User: Which surface does this nanobody cover on its target, an ECF-subfamily RNA polymerase sigma-70 factor from Paenibacillus?

Target: MKGTAVPSEKNEMRDASKSLSFGEKTEILKRYEAFSYQIAHYLLQEERAAQSAAEGALLELYRSEEFFRLTAIQKGEYVRKVSMKHALLVRRQADTSRMRA

Starting nanobody: QVQLQESGGGLVQAGGSLRLSCAASGTEINYRLMGWYRQAPGKEREFVAAITSTGLAHYADSVKGRFTISRDNAKNTVYLQMNSLKPEDTAVYYCAVIRFRFSVLRAVDYWGQGTQVTVSS

Co-folded model of the target and the binder:
Amino acid sequence: MKGTAVPSEKNEMRDASKSLSFGEKTEILKRYEAFSYQIAHYLLQEERAAQSAAEGALLELYRSEEFFRLTAIQKGEYVRKVSMKHALLVRRQADTSRMRA
Amino acid sequence: QVQLQESGGGLVQAGGSLRLSCAASGTEINYRLMGWYRQAPGKEREFVAAITSTGLAHYADSVKGRFTISRDNAKNTVYLQMNSLKPEDTAVYYCAVIRFRFSVLRAVDYWGQGTQVTVSS
């Protein structure tokens, strides 16, 4: 499909089994940093918790080889799901610590 | 003021184990990305492990399978369990509050004072 880096990635097809470099992954993930935070903040309504959830989400995305192979539209949906998951984990962990201690 | 105080370092024989603790004060760590770094003589400080607020851990390749990072938010404390220690693990170990932002990757907001780990053969 249309990928601005398609010619470069096509030239590296024999190395397709190798993961992206740190810098390449970083440039892609920068596009989603604010979006991840917005999703987490919507769910948590508290800045520190939202930052924590967004950091967890971005770390998970960084480790995911599947994420980096998605189209831009698919990446956005993937980020939404992962960010929502981490926001819920942060909320549940805070609730568990408060209630059962 | 945020302070990080490590403990649990010492001298241990190769193959042995140590557990490092990092007690935080001046901030609650429950929303913080926490980690451990180490610095061997003559080398730059290097990443060892990090743990998110929800328990997702990431390790340097050199320690995977041997070291385990964990946290106890109620005690405001982070741990590093170090098993199967090798002489090359000899270093000063630092606890850190890490900021994971792609515009400022590997930024450390606060450093601990460090604890010496020495692994003899």
């Amino acid at each position: 499909m249309k990928g601005t880096a398609v010619p470069s990635e096509k030239n590296e097809m024999r190395d397709a089994s190798k993961s992206l470099s740190f810098g390449e992954k970083t440039e892609i993930l920068k596009r989603y940093e604010a979006f991840s935070y917005q999703i987490a903040h919507y769910l948590l309504q508290e800045e520190r918790a939202a930052q924590s959830a967004a950091e967890g989400a971005l770390l998970e995305l960084y480790r995911s080889e599947e994420f980096f192979r998605l189209t831009a539209i698919q990446k956005g949906e993937y980020v939404r799901k992962v960010s929502m998951k981490h926001a819920l984990l942060v909320r549940r962990q805070a609730d568990t610590s408060r209630m059962r201690a | 003021q945020v302070q990080l105080q490590e403990s649990g370092g010492g001298l241990v024989q190769a193959g042995g184990s140590l557990r490092l603790s990092c007690a935080a004060s001046g901030t609650e760590i429950n929303y913080r990305l926490m980690g451990w770094y180490r610095q061997a003589p003559g080398k730059e400080r290097e990443f060892v492990a990090a743990i998110t607020s929800t328990g997702l851990a990431h390790y340097a390749d050199s320690v995977k399978g041997r070291f385990t990072i964990s946290r106890d938010n109620a005690k405001n404390t982070v741990y590093l369990q170090m098993n199967s220690l090798k002489p090359e693990d000899t270093a000063v170990y630092y606890c850190a509050v890490i900021r994971f932002r792609f515009s400022v990757l590997r930024a450390v907001d606060y450093w601990g004072q460090g604890t010496q780990v020495t692994v003899s053969s």

Reply: It covers a helical surface where the target's hydrophobic Phe22, Leu29, Leu58, Leu59 and Val90 lie among charged residues such as Lys30, Arg48 and Glu55. None of these binders has been made or assayed, so all structures and outcomes are computed. Mutations always belong to the binder, and the residues they touch to the target.

User: What does F100L do?

Reply: Phe100, in the CDR3 loop, rests against target Glu55, Leu58 and Leu59. Leucine is predicted to stabilize the complex, making this mutant the incumbent, the design that further mutations build on. The binder shifts, giving up Leu58 here but gaining a backbone hydrogen bond to Glu55. In this setting, the smaller side chain may let the loop settle better.

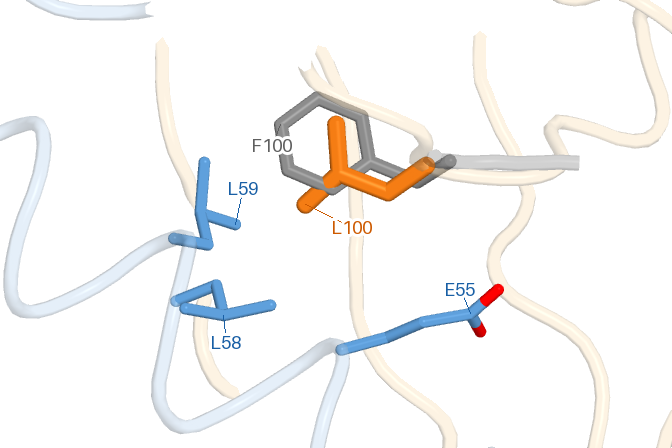
F100L beside target Glu55, Leu58 and Leu59, with the old side chain gray, the new one orange and target residues blue. Dashes in these pictures mark polar contacts in a single prediction; the text goes by what most predictions agree on, which may be fewer bonds.

User: And L100F+F102L?

Reply: Leu100 touches target Glu55 and Leu59, while nearby Phe102 covers Thr26, Leu29, Lys30 and Leu58. The pair is predicted to be harmful. Phe100 trades Leu59 for Leu58, and Leu102 keeps its predecessor's partners while adding a backbone hydrogen bond to target Glu33. Undoing the previous gain may account for the loss.

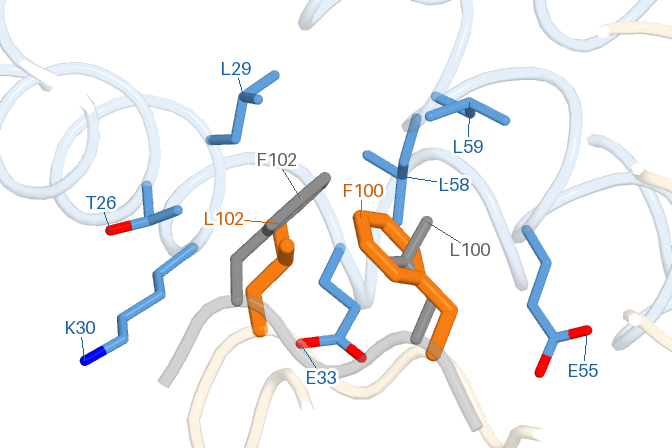
L100F+F102L with target Leu29, Glu33, Glu55 and Leu58.

User: What about Y31I+S53P?

Reply: Tyr31 in CDR1 meets target Arg48, Ala49 and Ser52; Ser53 in CDR2 hydrogen-bonds to target Ser52 and Gln93. This mutant is predicted to destabilize the complex severely. No reliable binding arrangement emerges. Proline may distort CDR2, but its effect cannot be separated from isoleucine's.

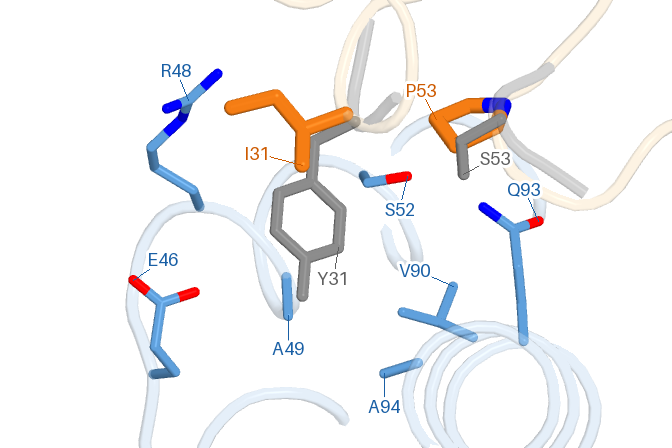
Y31I+S53P overlaid on the incumbent's pose, near target Arg48, Ser52 and Gln93.

User: How does T54Y+A57T fare?

Reply: In CDR2, Thr54 lies against target Leu89 and Val90, and Ala57 grazes Arg63. The combination is predicted to be helpful, and both mutations carry forward. Tyr54 spreads across target Ser52, Ala53, His86, Leu89, Val90 and Gln93 and hydrogen-bonds to His86, whereas Thr57 has no lasting partner. The binder moves, bringing its framework Phe47 onto Arg63 and loosening its Tyr31 and Ser53 contacts. The broad ring is a plausible contributor, though neither mutation appears alone.

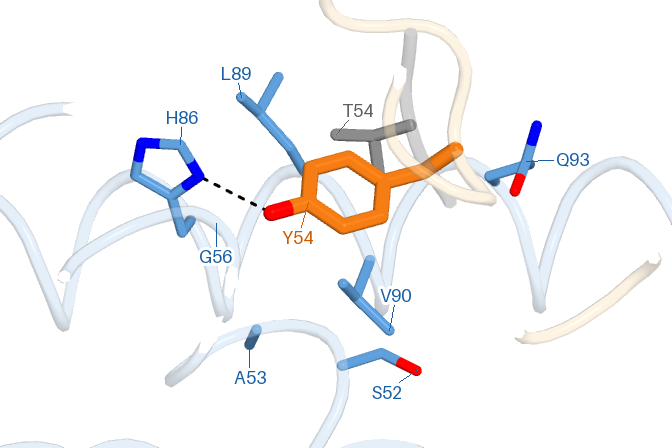
T54Y among target Ala53, His86, Val90 and Gln93.

User: What happens with L56V?

Reply: Leu56 in CDR2 now only brushes target His86 and Leu89. Valine is predicted to stabilize the complex and joins the incumbent. It nestles against His86, and a shift brings binder His58 against Arg63. A shorter hydrophobic side chain probably lets CDR2 sit closer.

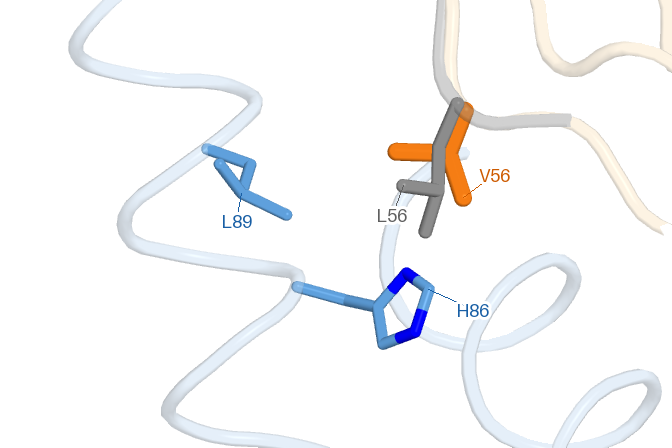
L56V next to target His86 and Leu89.

User: And T52S+H58V?

Reply: Also in CDR2, Thr52 skims target Gly56, while His58 contacts Leu59, Glu60 and Arg63. Together the mutations are predicted to be helpful, so both stay. Binder Ser52 remains in light contact, and Val58 lies on Leu59, Tyr62 and Arg63. In the adjusted pose, binder Tyr54 and Val56 reach target Gly56 and binder Phe47 moves from Arg63 to Phe22, although some other contacts lapse. Smaller side chains may allow a snugger approach to the helix.

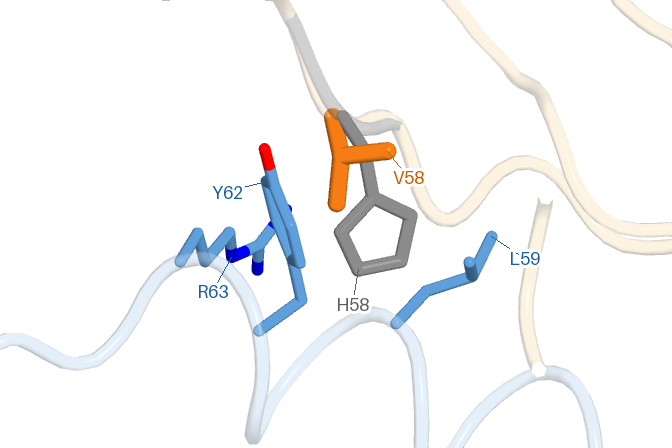
H58V with target Leu59, Tyr62 and Arg63, the old binder overlaid on the new pose.

User: What comes of L33E+S52R?

Reply: Leu33 in CDR1 sits on target Glu55 and Leu59, and binder Ser52 lightly meets Gly56 and Leu59. This pair is predicted to be very harmful. The model finds no dependable placement for it. Glutamate could repel Glu55, and arginine may be too long for serine's space.

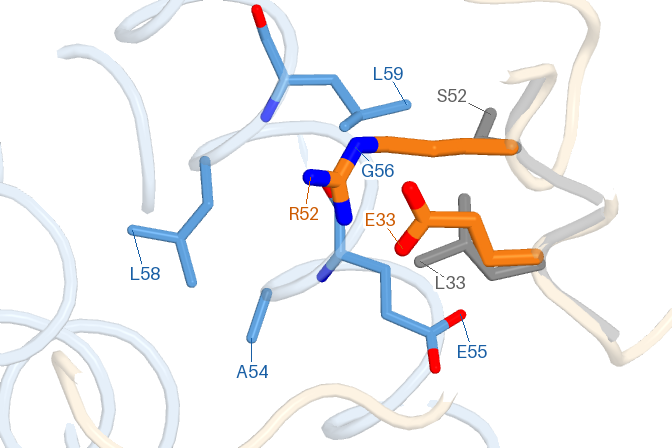
L33E+S52R overlaid on the incumbent's pose, near target Glu55, Gly56 and Leu59.

User: What does S103N do?

Reply: Ser103 in CDR3 just reaches target Glu33. Asparagine is predicted to destabilize the complex. It makes glancing contact with Thr26, Glu27, Lys30 and Glu33, while binder Leu100 also picks up Glu33. These contacts do not explain the loss.

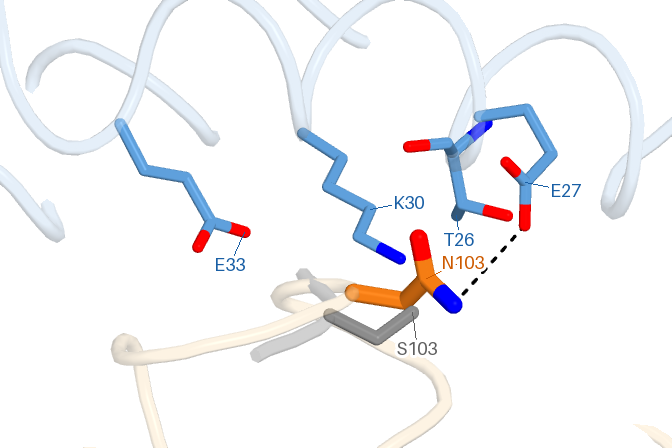
S103N near target Thr26, Glu27, Lys30 and Glu33.

User: How about V56T+V104T?

Reply: Val56 rests on target Gly56 and Leu59, and Val104 in CDR3 on Leu29. The mutant is predicted to destabilize the complex greatly. Thr56 only skims His86 and Leu89, Thr104 holds no stable contact, and binder Tyr54 loses Gly56. Threonine resembles valine in shape but replaces a methyl with a hydroxyl, suggesting that at least one site needs a nonpolar surface.

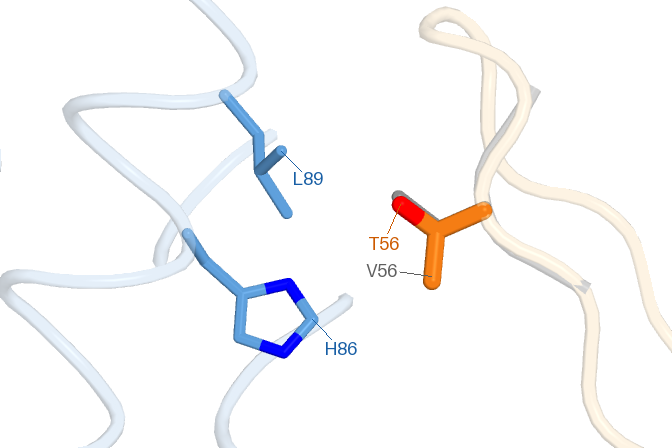
V56T with target His86 and Leu89, the old binder overlaid on the new pose.

User: And L33I+Y54T?

Reply: Leu33 touches target Glu55 and Leu59; Tyr54 spans target Ser52, Ala53, Gly56, His86 and Val90. These mutations are predicted to be strongly harmful together. Ile33 keeps the same partners. Thr54 still hydrogen-bonds to His86 but packs only against Leu89, and the binder shifts, pulling its Phe47 off Phe22. The hydrogen bond apparently cannot replace the ring's coverage, although isoleucine may share the blame.

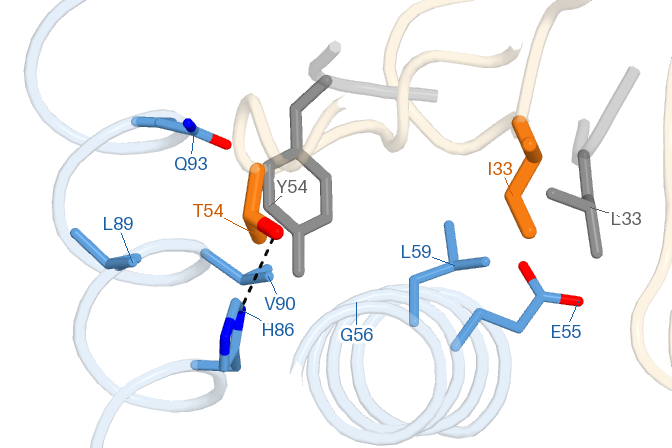
L33I+Y54T with target Glu55, Leu59, His86 and Leu89.

User: What about L100F+V104F?

Reply: Leu100 contacts target Ala54, Glu55 and Leu58, and Val104 only Leu29. The pair is predicted to stabilize the complex and becomes the incumbent. Phe100 adds target Glu33 and Gln51. Phe104 stretches across Thr26, Leu29, Lys30, Leu58, Leu59 and Tyr62, with a backbone hydrogen bond to Glu33. The rings probably fill hydrophobic space between helices. Since leucine is preferred at position 100 in the starting design, phenylalanine's value there may depend on its neighbors and the pose.

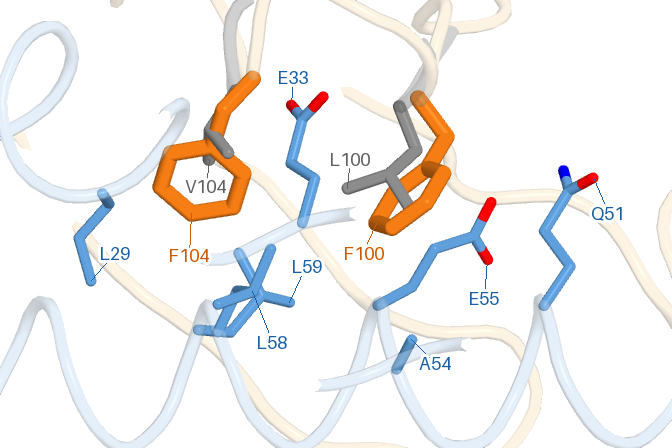
L100F+V104F against target Leu29, Glu33, Gln51, Leu58 and Leu59.

User: What happens with S53I?

Reply: Binder Ser53 now makes only faint contact with target Ser52. Isoleucine is predicted to be very harmful. It presses on that serine, but binder Leu33 loses Glu55, Tyr54 loses Gly56 and Phe100 loses Gln51. Binder Arg106 also nears the similarly charged Lys30. The extra bulk seems to pry the interface out of alignment.

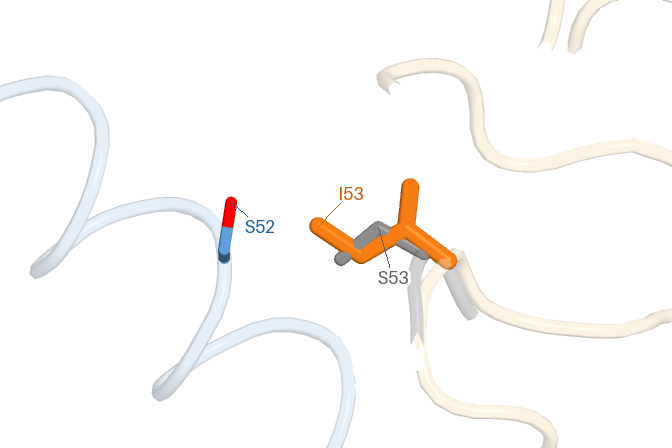
S53I beside target Ser52.

User: How does V56F+F104W fare?

Reply: Val56 meets target Gly56 and Leu59, while Phe104 occupies the patch around Leu29, Leu58 and Tyr62. The mutant is predicted to destabilize the complex sharply. Phe56 reaches Leu59, Glu60, Arg63 and His86 but leaves Gly56. Trp104 gains Glu55 while losing Lys30 and Tyr62, and the backbone hydrogen bonds from binder positions 103 and 104 to Glu33 disappear. Either ring may be too large for its site.

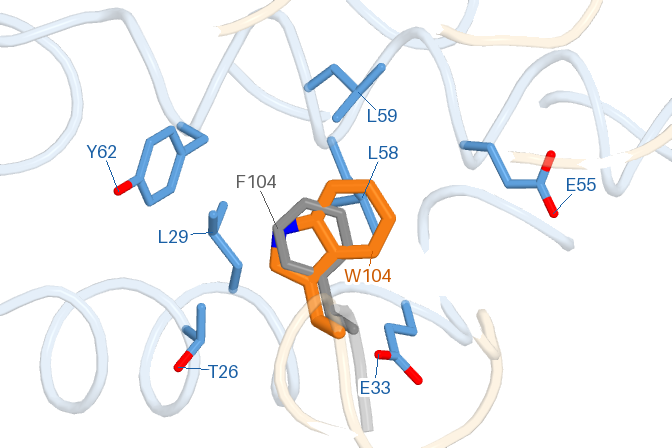
F104W among target Leu29, Glu33, Glu55, Leu58 and Tyr62.

User: And Y31D?

Reply: Tyr31 now leans only on target Arg48. Aspartate is predicted to be harmless, leaving things about level, so the incumbent stays. It keeps that contact and forms a salt bridge, whose benefit may be offset by the cost of stripping water from the charges.

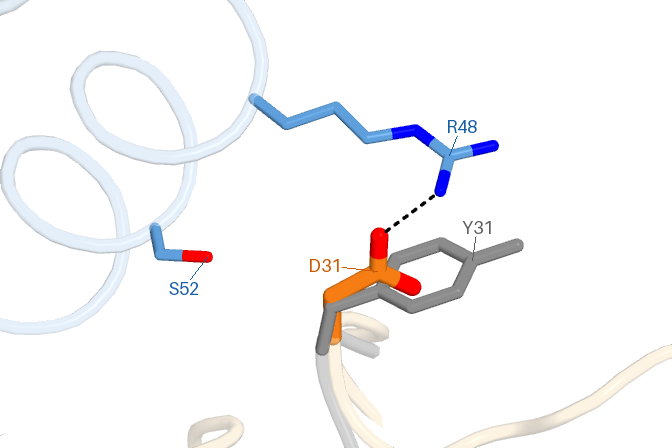
Y31D near target Arg48 and Ser52.

User: What comes of Y54T+R106D?

Reply: Tyr54 covers target Ala53, Gly56, His86, Val90 and Gln93. Arg106 in CDR3 lies along Phe22 and Thr26, hydrogen-bonding to Thr26 and the Gly23 backbone. Replacing both is predicted to be highly harmful. Thr54 touches just His86 and Leu89, Asp106 has no steady partner, and the pose changes. Both shorter side chains give up packing, so both may contribute.

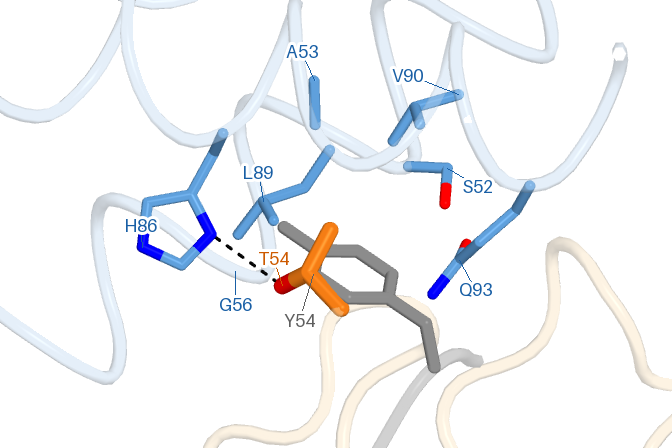
Y54T with target Ala53, Gly56, His86, Leu89 and Val90.

User: What does L33Y+S52F do?

Reply: Leu33 lies against target Glu55 and Leu59, and binder Ser52 just reaches Gly56 and Leu59. A large destabilization of the complex is predicted. The mutant cannot be placed on the target with any certainty, so there are no new contacts to interpret. As with L33E+S52R, larger side chains here may leave too little room for the binder to approach the helix, though either position could be responsible.

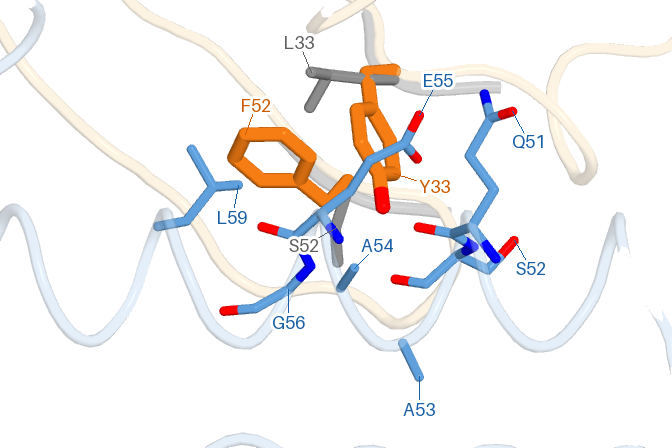
L33Y+S52F overlaid on the incumbent's pose, near target Gln51, Glu55, Gly56 and Leu59.

User: What about Y54T+V56L?

Reply: Tyr54 bridges the target's Ala53 and His86 region, beside Val56 on Gly56 and Leu59. This combination is predicted to destabilize the complex severely. Thr54 merely grazes Val90 and Gln93, Leu56 lies on Leu59, Glu60 and Arg63, and binder Arg106 approaches Lys30. Every mutant carrying Y54T does badly, which implicates the lost tyrosine, though a second mutation is always present.

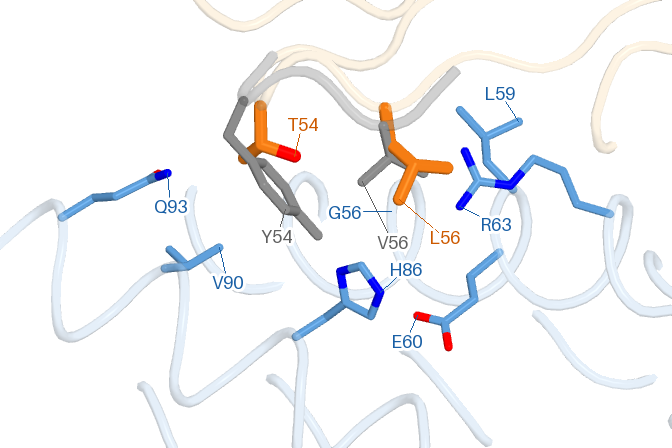
Y54T+V56L with target Gly56, Leu59, Arg63, Val90 and Gln93.

User: How about Y31L+L105T?

Reply: Tyr31 touches target Arg48, and Leu105 in CDR3 touches Phe22, Thr26 and Leu59. The pair is predicted to be very harmful. Leu31 retains Arg48, but Thr105 only brushes Lys30 and Glu33, and binder Phe104 loses Thr26, Leu59 and Tyr62. Because position 31 tolerates aspartate, the likelier cause is losing a hydrophobic residue that steadies CDR3.

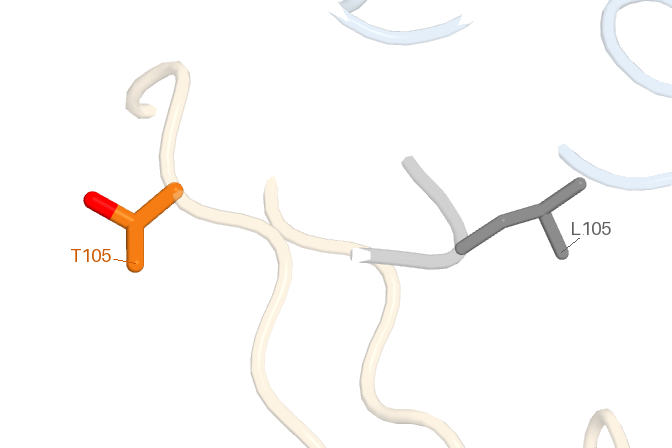
L105T with the old binder overlaid on the new pose and no target residue near enough to draw.

User: And Y31H+F102Y?

Reply: Tyr31 rests on target Arg48, while Phe102 now contributes only a backbone hydrogen bond to Glu33. The mutant is predicted to be essentially neutral, and the incumbent remains. His31 and Tyr102 preserve those contacts, probably because neither interaction demands a particular ring.

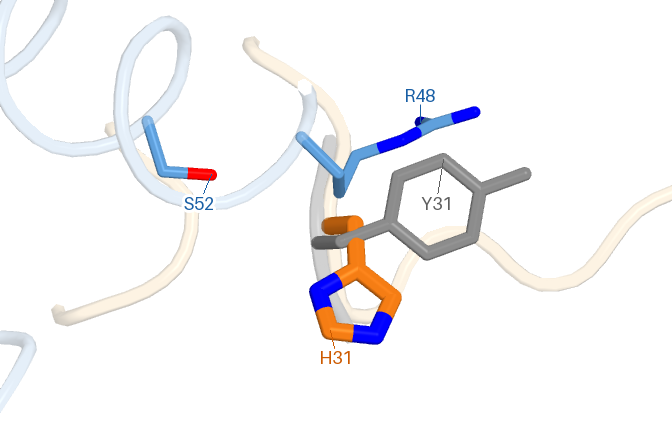
Y31H next to target Arg48 and Ser52.

User: Which design comes out best overall?

Reply: The incumbent, carrying T52S+T54Y+L56V+A57T+H58V+V104F, with position 100 back at phenylalanine. It is predicted to form a far more stable complex than the starting nanobody, and its interface is modelled with confidence.

Final nanobody: QVQLQESGGGLVQAGGSLRLSCAASGTEINYRLMGWYRQAPGKEREFVAAISSYGVTVYADSVKGRFTISRDNAKNTVYLQMNSLKPEDTAVYYCAVIRFRFSFLRAVDYWGQGTQVTVSS

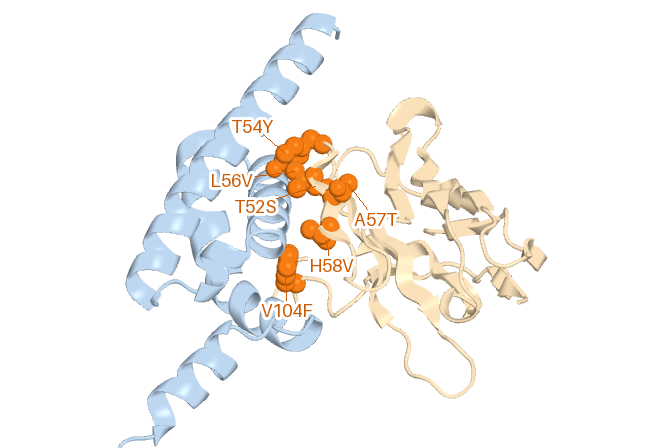
The whole final complex, with the target pale blue, the binder pale orange and side chains that differ from the start as orange spheres.

User: What does this target want from a binder?

Reply: The predictions favor broad aromatic contacts from the binder: Tyr54 between target Ala53, Gly56, His86 and Val90; Phe104 among Leu29, Leu58, Leu59 and Tyr62; and, in its company, Phe100 near Ala54 and Glu55. Around these, they favor the binder's nonpolar Leu33, Val56, Val58 and Leu105 converging on target Leu59. Binder Phe47 and Arg106 cover target Phe22, with Arg106 also bonding to Gly23 and Thr26, while binder residues 102 to 104 make backbone hydrogen bonds to target Glu33.

They also favor small residues at binder positions 52 and 53, and leave some freedom at 31 and for tyrosine at 102. They argue against isoleucine at 53 and asparagine at 103. On the less certain evidence of paired mutations, they discourage charges or bulky rings at 33 and 52, shrinking 54, enlarging 56, tryptophan at 104, aspartate at 106, and polar replacements at 56, 104 or 105.